Side-chain replacements in a minibinder against a DNA-binding protein

The target is a DNA-binding protein with this sequence: MERSRDWFDQAQGDLDHAKSDAERGFHEWSCFSSQQAAEKAVKAVFQRMGGEAWGHSVADLLAELSRHRPVPKDLHDAALELDKAYIPTRNPNAHPSGSPRTRYTQEEASRLINHADKTVRFCADLLA

The starting design is this 64-residue minibinder: SLSIEEKEAVARKYMQIREVLIEAEEIVENSSDILSEEEQKELLTMLDDLEQAALEAARAMRSQ

Predicted starting complex, target first:
Amino acid sequence: MERSRDWFDQAQGDLDHAKSDAERGFHEWSCFSSQQAAEKAVKAVFQRMGGEAWGHSVADLLAELSRHRPVPKDLHDAALELDKAYIPTRNPNAHPSGSPRTRYTQEEASRLINHADKTVRFCADLLA
Amino acid sequence: SLSIEEKEAVARKYMQIREVLIEAEEIVENSSDILSEEEQKELLTMLDDLEQAALEAARAMRSQ
Repeated sequence: MERSRDWFDQAQGDLDHAKSDAERGFHEWSCFSSQQAAEKAVKAVFQRMGGEAWGHSVADLLAELSRHRPVPKDLHDAALELDKAYIPTRNPNAHPSGSPRTRYTQEEASRLINHADKTVRFCADLLA
Repeated sequence: SLSIEEKEAVARKYMQIREVLIEAEEIVENSSDILSEEEQKELLTMLDDLEQAALEAARAMRSQ
């Protein structure tokens, strides 16, 4: 049995979940999984560098990474969108009572999957 | 023998547990006045492992 799971393998798994959930019409789950994929991919880079990174904001993680490695601006912009799918004070499972909450569409899920894919690829290049 | 709706409801409960764990992480991160760096890292590692376990349980419930 594996005694630990590397952050990058988890990121790839989360990206697979994002794609599968979008195909099944579970757009909120897809957007959540996209943010998780990007978050874990960046944490994998920090672990390779001998550091640790905590927190769930992809934008904050990339801002800290940029102090050590060049990070393209479009990835930072993508992270801001991904972080909207991960607002801890909002319940993505909120019941449908008509309360004010954001619902995700297929187009939004596809866009966030693309954002996560670009972030994961960037991190993979840094880990190579 | 759970219905699709019952499985989804259980999965959402696991995700609610995950939200509470994230709130605990934020408290630990902001407690450097009473926790050493070693204590913070140890607690954050434990909370992160529990978060991942809750996510995996939610996903397993949704897949059957």

Every structure and every effect on binding described here comes from computation, and none has been measured.

1. We begin by changing the binder's leucine 44 to isoleucine and leucine 55 to tyrosine. This variant scores below the template, our name for the best design so far, which for now remains the starting one. Position 44 loses its contact with target Trp54. Tyr55 gives up leucine's contact with target Phe32, lies against Gln36 and hydrogen bonds to Asp14 and Ser33, while the whole binder repositions. The new polar bonds may not repay the lost hydrophobic contacts, though we cannot separate the two replacements.

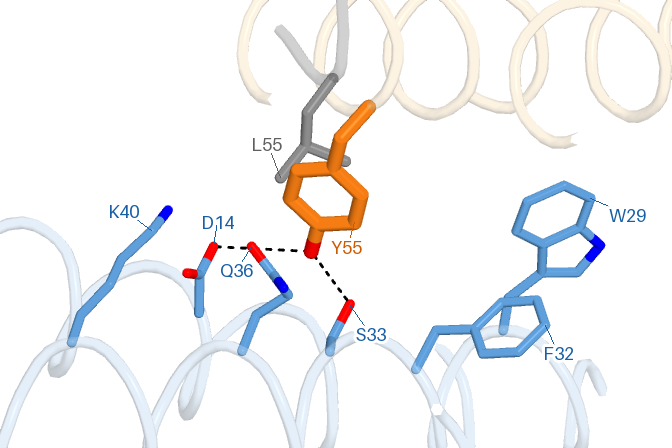
Leucine 55 to tyrosine near target Asp14, Phe32, Ser33 and Gln36, with the old side chain gray, the new one orange and target residues blue. Throughout, dashed lines are the polar contacts of just the one model drawn; the description keeps to bonds found in a majority of the models.

2. Changing isoleucine 22 to alanine, in the binder's first helix, is predicted to improve binding. Isoleucine rests against target His56, whereas alanine only grazes His56 and Tyr86. Elsewhere, binder Ala11 and Ala58 meet target Trp29, and binder Arg12 trades its contact with Asn93 for a salt bridge to Glu28. Removing bulk perhaps lets the helices settle more favorably. This becomes the template.

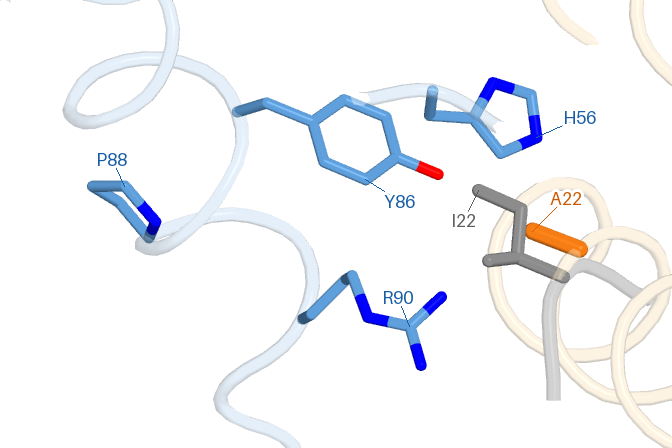
Isoleucine 22 to alanine, with target His56 and Tyr86.

3. With arginine 62 changed to methionine, near the end of the second helix, predicted affinity is lower. Methionine still lies against target Phe26 and Trp29, and a backbone hydrogen bond to target Arg24 replaces an awkward meeting of positive charges. But the salt bridge to target Asp21 is gone, which is probably part of the cost. We keep arginine.

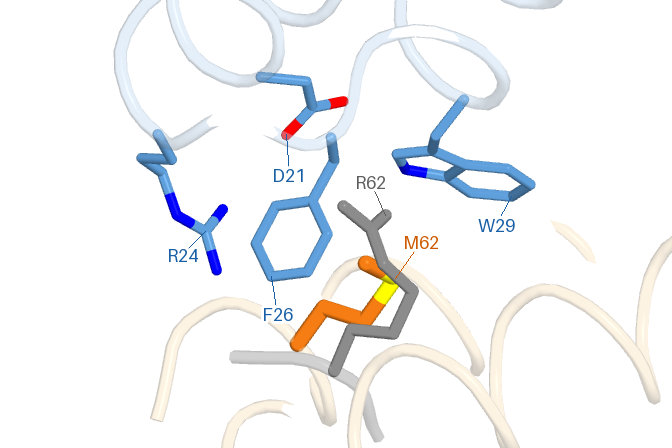
Arginine 62 to methionine, with target Asp21, Arg24, Phe26 and Trp29.

4. Aspartate 49 to histidine leaves predicted binding about where it is. A salt bridge from the second helix to target Arg3 becomes a hydrogen bond, suggesting that the charge pairing here contributes little. The template stands.

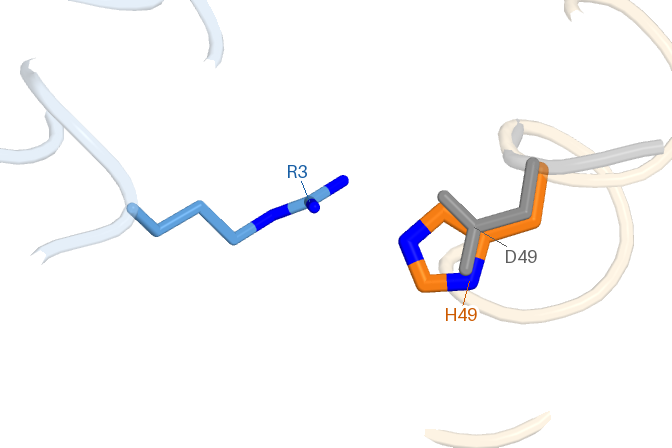
Aspartate 49 to histidine, with target Arg3.

5. One turn back along that helix, threonine 45 to isoleucine scores level with the template and is not adopted. Threonine only brushes target Arg3 and Trp54, and isoleucine brushes just Arg3, so the added hydrophobic surface seems to find little to cover. A new salt bridge from binder Asp48 to Arg3 brings no net gain.

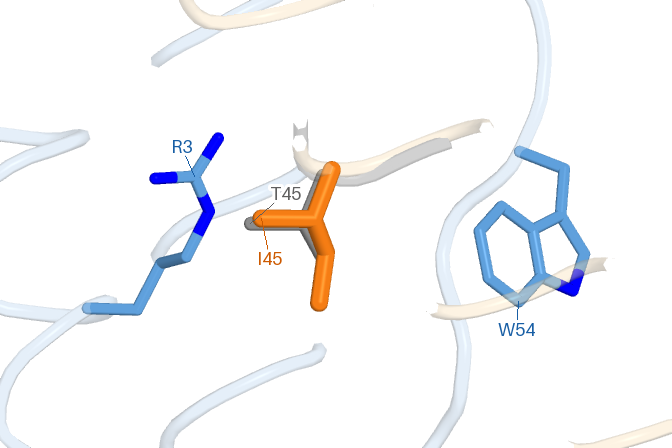
Threonine 45 to isoleucine, with target Arg3 and Trp54.

6. Arginine 62 to lysine is predicted to impair binding. Lysine keeps the salt bridge to target Asp21, the Trp29 contact and the proximity to Arg24, but loses Phe26. Binder Met15 also leaves Trp29. Taken with the methionine result, this suggests that the site wants both a positive charge and good contact with the aromatic rings, which arginine's broad, flat tip can provide. Arginine stays.

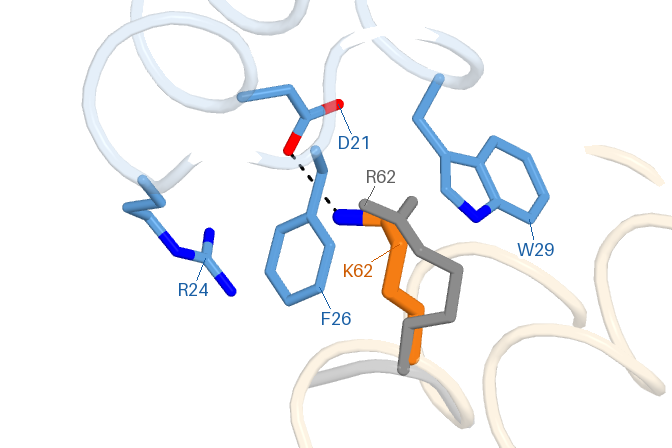
Arginine 62 to lysine, with target Asp21, Arg24, Phe26 and Trp29.

7. When glutamate 19 becomes methionine, in the first helix, predicted affinity is much lower. Glutamate sits at the margin, just reaching target Thr89. Methionine instead lies against target Glu28, Trp29 and Phe32 in a displaced complex, where binder Ala11 loses Trp29 and Met15 loses Phe32. The new hydrophobic side chain may compete for the patch those residues already cover. We discard it.

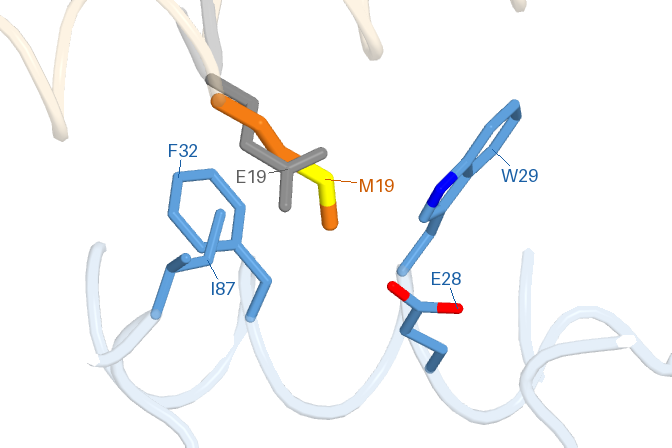
Glutamate 19 to methionine, with the old binder laid onto the new pose, near target Glu28, Trp29 and Phe32.

8. Next come glutamate 25 to arginine and arginine 62 to glutamine, which together score far below the template. In the template, Glu25 hydrogen bonds to target His56, and Arg62 pairs with Asp21 beside Phe26 and Trp29. The variant cannot be placed reliably on the target, so we have no new contacts to read. Either the charge reversal or the lost arginine could be responsible, and neither is kept.

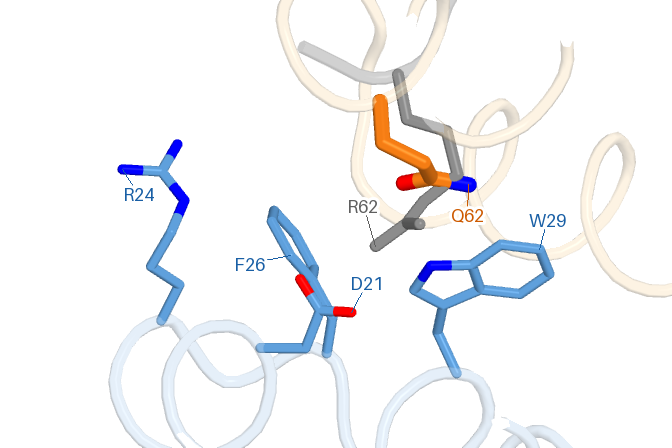
Arginine 62 to glutamine, with target Asp21, Arg24, Phe26 and Trp29.

9. Arginine 18 to tryptophan raises predicted affinity. From the middle of the first helix, arginine touches target Phe32 and hydrogen bonds to Gln36. Tryptophan gives up that bond but lies against Phe32, His56 and Tyr86. A large, flat ring plausibly suits this aromatic cluster well enough to outweigh even the loss of binder Arg12's salt bridge to Glu28. Trp18 joins Ala22 in the template.

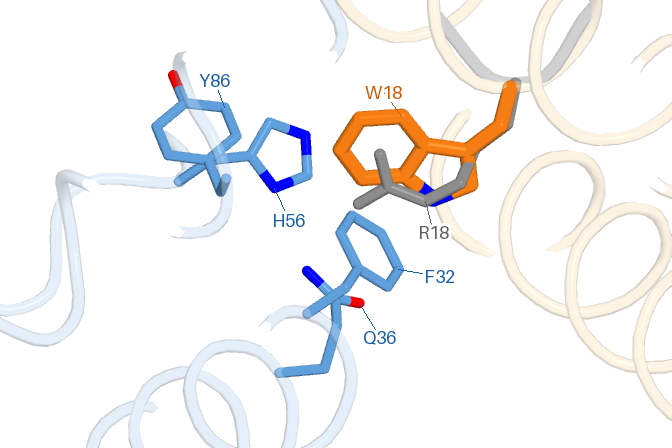
Arginine 18 to tryptophan, with target Phe32, Gln36, His56 and Tyr86.

10. Changing glutamate 8 to histidine has no clear effect on predicted binding. Early in the first helix, a hydrogen bond to target Trp29 gives way to contact with Phe26, and farther off binder Lys41 meets target Trp54. The exchange appears roughly even, and we retain glutamate.

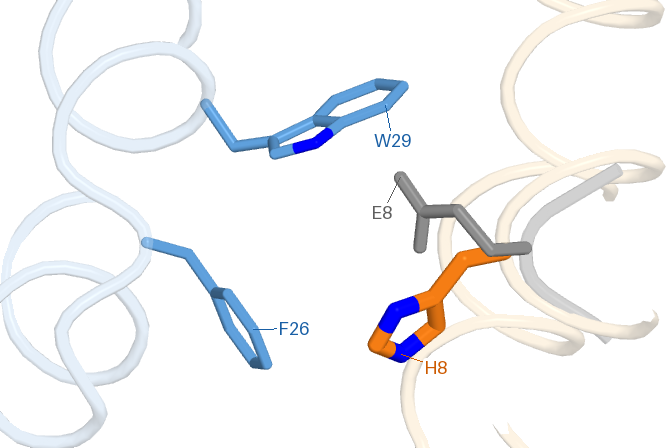
Glutamate 8 to histidine, with target Phe26 and Trp29.

11. Glutamate 19 to glutamine, combined with arginine 59 to serine, is predicted to impair binding severely. Position 19 merely moves from target Arg90 to Thr89. In the second helix, Arg59 lies along target His17, forms a salt bridge with Asp14 and hydrogen bonds to Ser33, while serine manages only a faint contact with His17. Binder Trp18 also loses His56. Shortening Arg59 looks the likelier cause, but it is not tested alone. Both replacements are dropped.

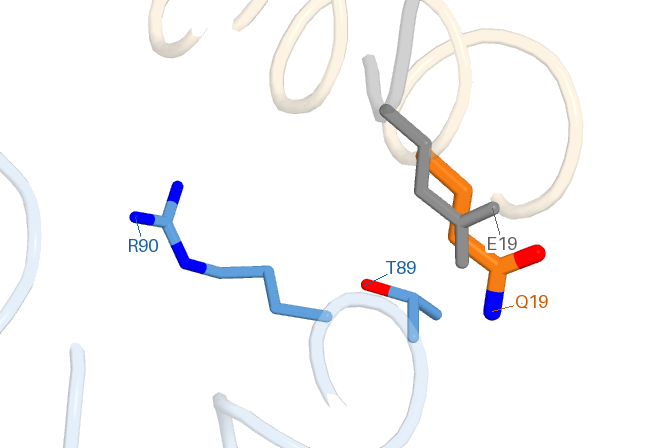
Glutamate 19 to glutamine, with target Thr89 and Arg90.

12. With glutamate 29 changed to arginine and aspartate 48 to glutamate, the variant scores above the template. Position 29, late in the first helix, exchanges a hydrogen bond to the backbone of target Gly55 for contact with Trp54. On the second helix, Glu48 keeps aspartate's contact with target Trp7 and adds Trp54 and a salt bridge to Lys43, presumably through its extra methylene. The credit belongs to the pair, and both enter the template.

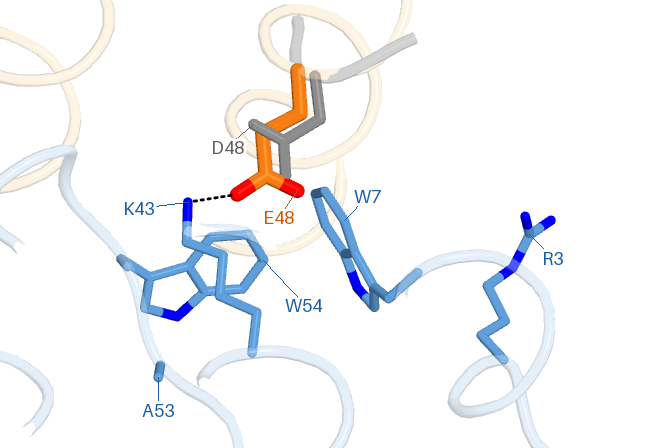
Aspartate 48 to glutamate, with target Trp7, Lys43 and Trp54.

13. Alanine 11 to glutamine together with glutamate 19 to arginine lowers predicted affinity. Position 11 still touches target Trp29, while position 19 leaves Pro88 and hydrogen bonds to the backbone of Thr89. Binder Glu8 and Ala58 both lose Trp29, so the larger glutamine may be crowding that ring, although Arg19 could also contribute. The template is unchanged.

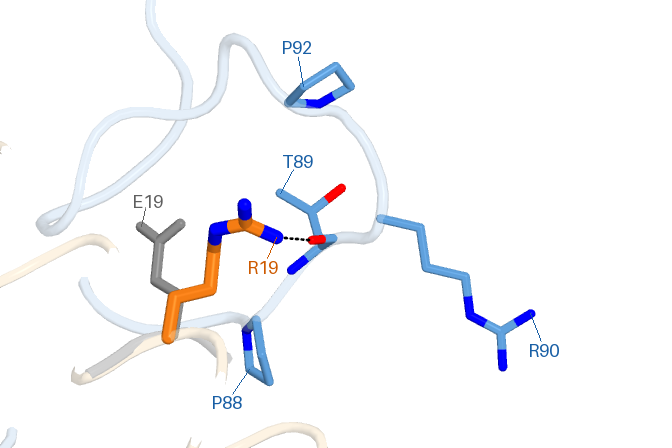
Glutamate 19 to arginine, with target Pro88 and Thr89.

14. Tyrosine 14 to phenylalanine and lysine 41 to arginine leave predicted affinity essentially unchanged. Neither ring at position 14 makes a lasting contact with the target. Arg41, in the second helix, reproduces lysine's salt bridge to target Glu52 and its contact with Trp54, so either long, positive side chain seems to serve. We carry neither replacement forward.

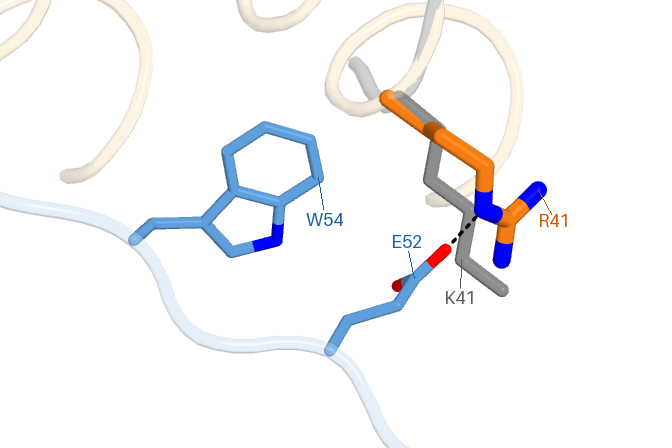
Lysine 41 to arginine, with target Glu52 and Trp54.

15. Shortening glutamate 25 to aspartate scores about the same as the template. The hydrogen bond to target His56 disappears, leaving only slight contact with His56 and Gly55, while binder Arg29 comes against Gly55. That hydrogen bond appears dispensable, at least when the negative charge remains. Glutamate stays.

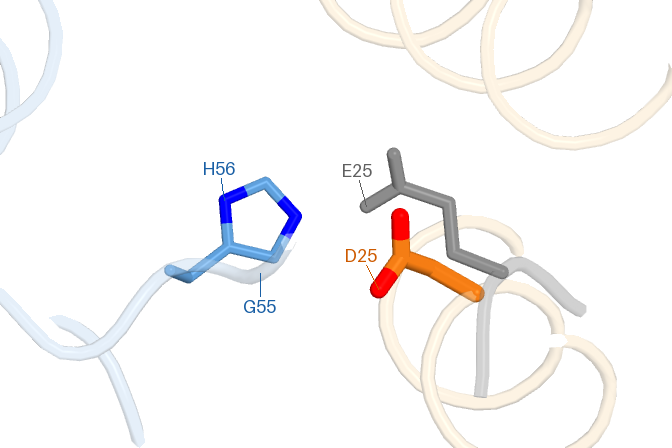
Glutamate 25 to aspartate, with target Gly55 and His56.

16. For leucine 55 to methionine, predicted affinity is lower. Methionine keeps the contact with target Phe32 and adds Gln36, so the contacts alone do not explain the decline. Compact, branched leucine may simply fit better than a longer side chain, which would also agree with the earlier tyrosine variant. We keep leucine.

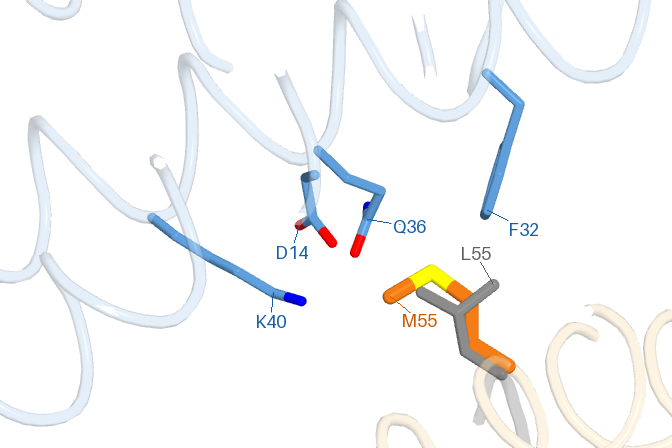
Leucine 55 to methionine, with target Phe32 and Gln36.

17. Glutamate 19 to aspartate neither improves nor impairs predicted binding. Contact with target Pro88 gives way to a glancing one with Thr89, so close contact with this loop seems unnecessary. Of the replacements tried here, this one alone keeps the negative charge and alone holds level, though the glutamine and arginine variants each carry another change. The template keeps glutamate.

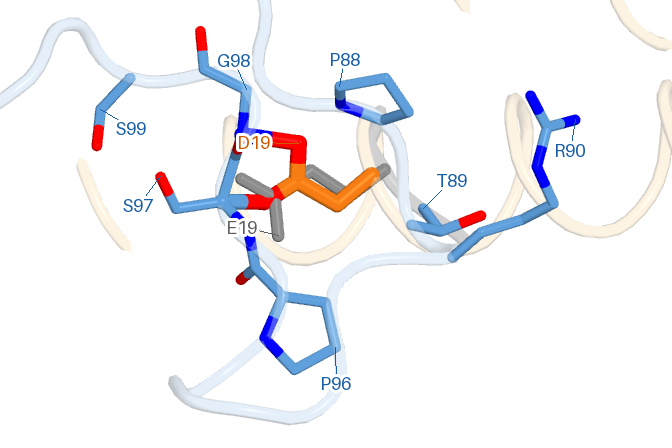
Glutamate 19 to aspartate, with target Pro88 and Thr89.

18. Arginine 29 to glutamine scores alongside the template, which is retained. Both side chains rest against target Trp54, so a positive charge seems unnecessary here. This hints that the gain in variant 12 may owe more to Glu48, or to removing Glu29, than to arginine itself.

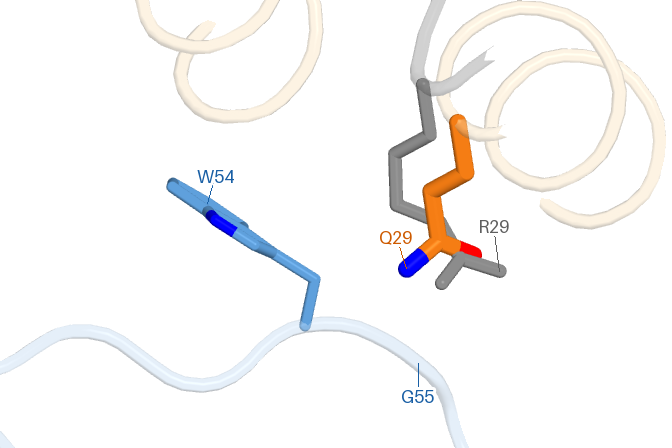
Arginine 29 to glutamine, with target Trp54 and Gly55.

19. Alanine 11 to arginine, with glutamate 23 to alanine, is predicted to impair binding. Position 23 has no persistent target contact either way. Arg11 still meets target Trp29, but binder Arg62 loses Phe26 and moves away from Arg24. As with glutamine, bulk at position 11 may disturb its neighbors, although an indirect effect of Ala23 remains possible. Neither replacement is kept.

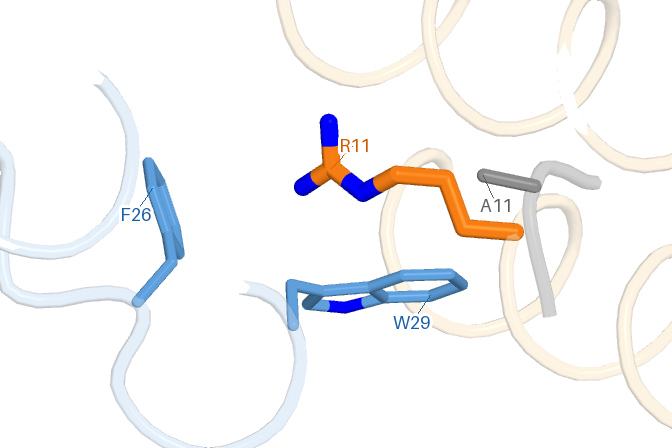
Alanine 11 to arginine, with target Phe26 and Trp29.

The best design overall is variant 12, which carries Trp18, Ala22, Arg29 and Glu48. It scores far above the starting design, and its interface is predicted with confidence.

Its sequence is: SLSIEEKEAVARKYMQIWEVLAEAEEIVRNSSDILSEEEQKELLTMLEDLEQAALEAARAMRSQ

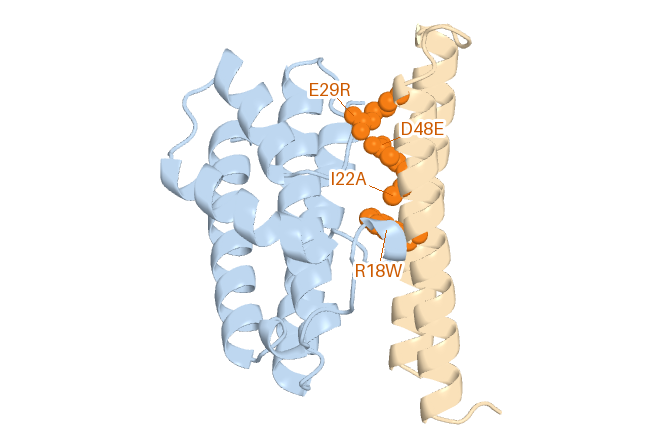
The final complex, with the target pale blue, the binder pale orange and side chains that differ from the start as orange spheres.

So what does this target want? The predictions favor close coverage of its aromatic side chains. Binder Ala11, Met15 and Ala58 gather around target Trp29, while Met15, Trp18 and Leu55 cover Phe32, with Trp18 also reaching His56. They favor a large aromatic at binder position 18, a small residue at 22, leucine at 55 and probably alanine at 11. Target Trp54 is covered by binder Arg29, Lys41, Leu44 and Glu48, with some freedom of choice at 29 and 41.

Around these rings, the predictions favor long, charged side chains that supply both surface contact and a salt bridge. Binder Arg62 pairs with target Asp21 and, on less direct evidence, Arg59 with Asp14 and Glu48 with Lys43. The replacements tried alone at binder positions 8, 25, 45 and 49 make little difference.

The predictions argue against methionine or lysine at binder position 62, and against methionine at 55 or at 19, where an acidic residue is the safer choice. From paired replacements, they also caution against bulk at 11, serine at 59 and arginine at 25. Above all, they favor new contacts that preserve the existing fit around target Trp29 and Phe32.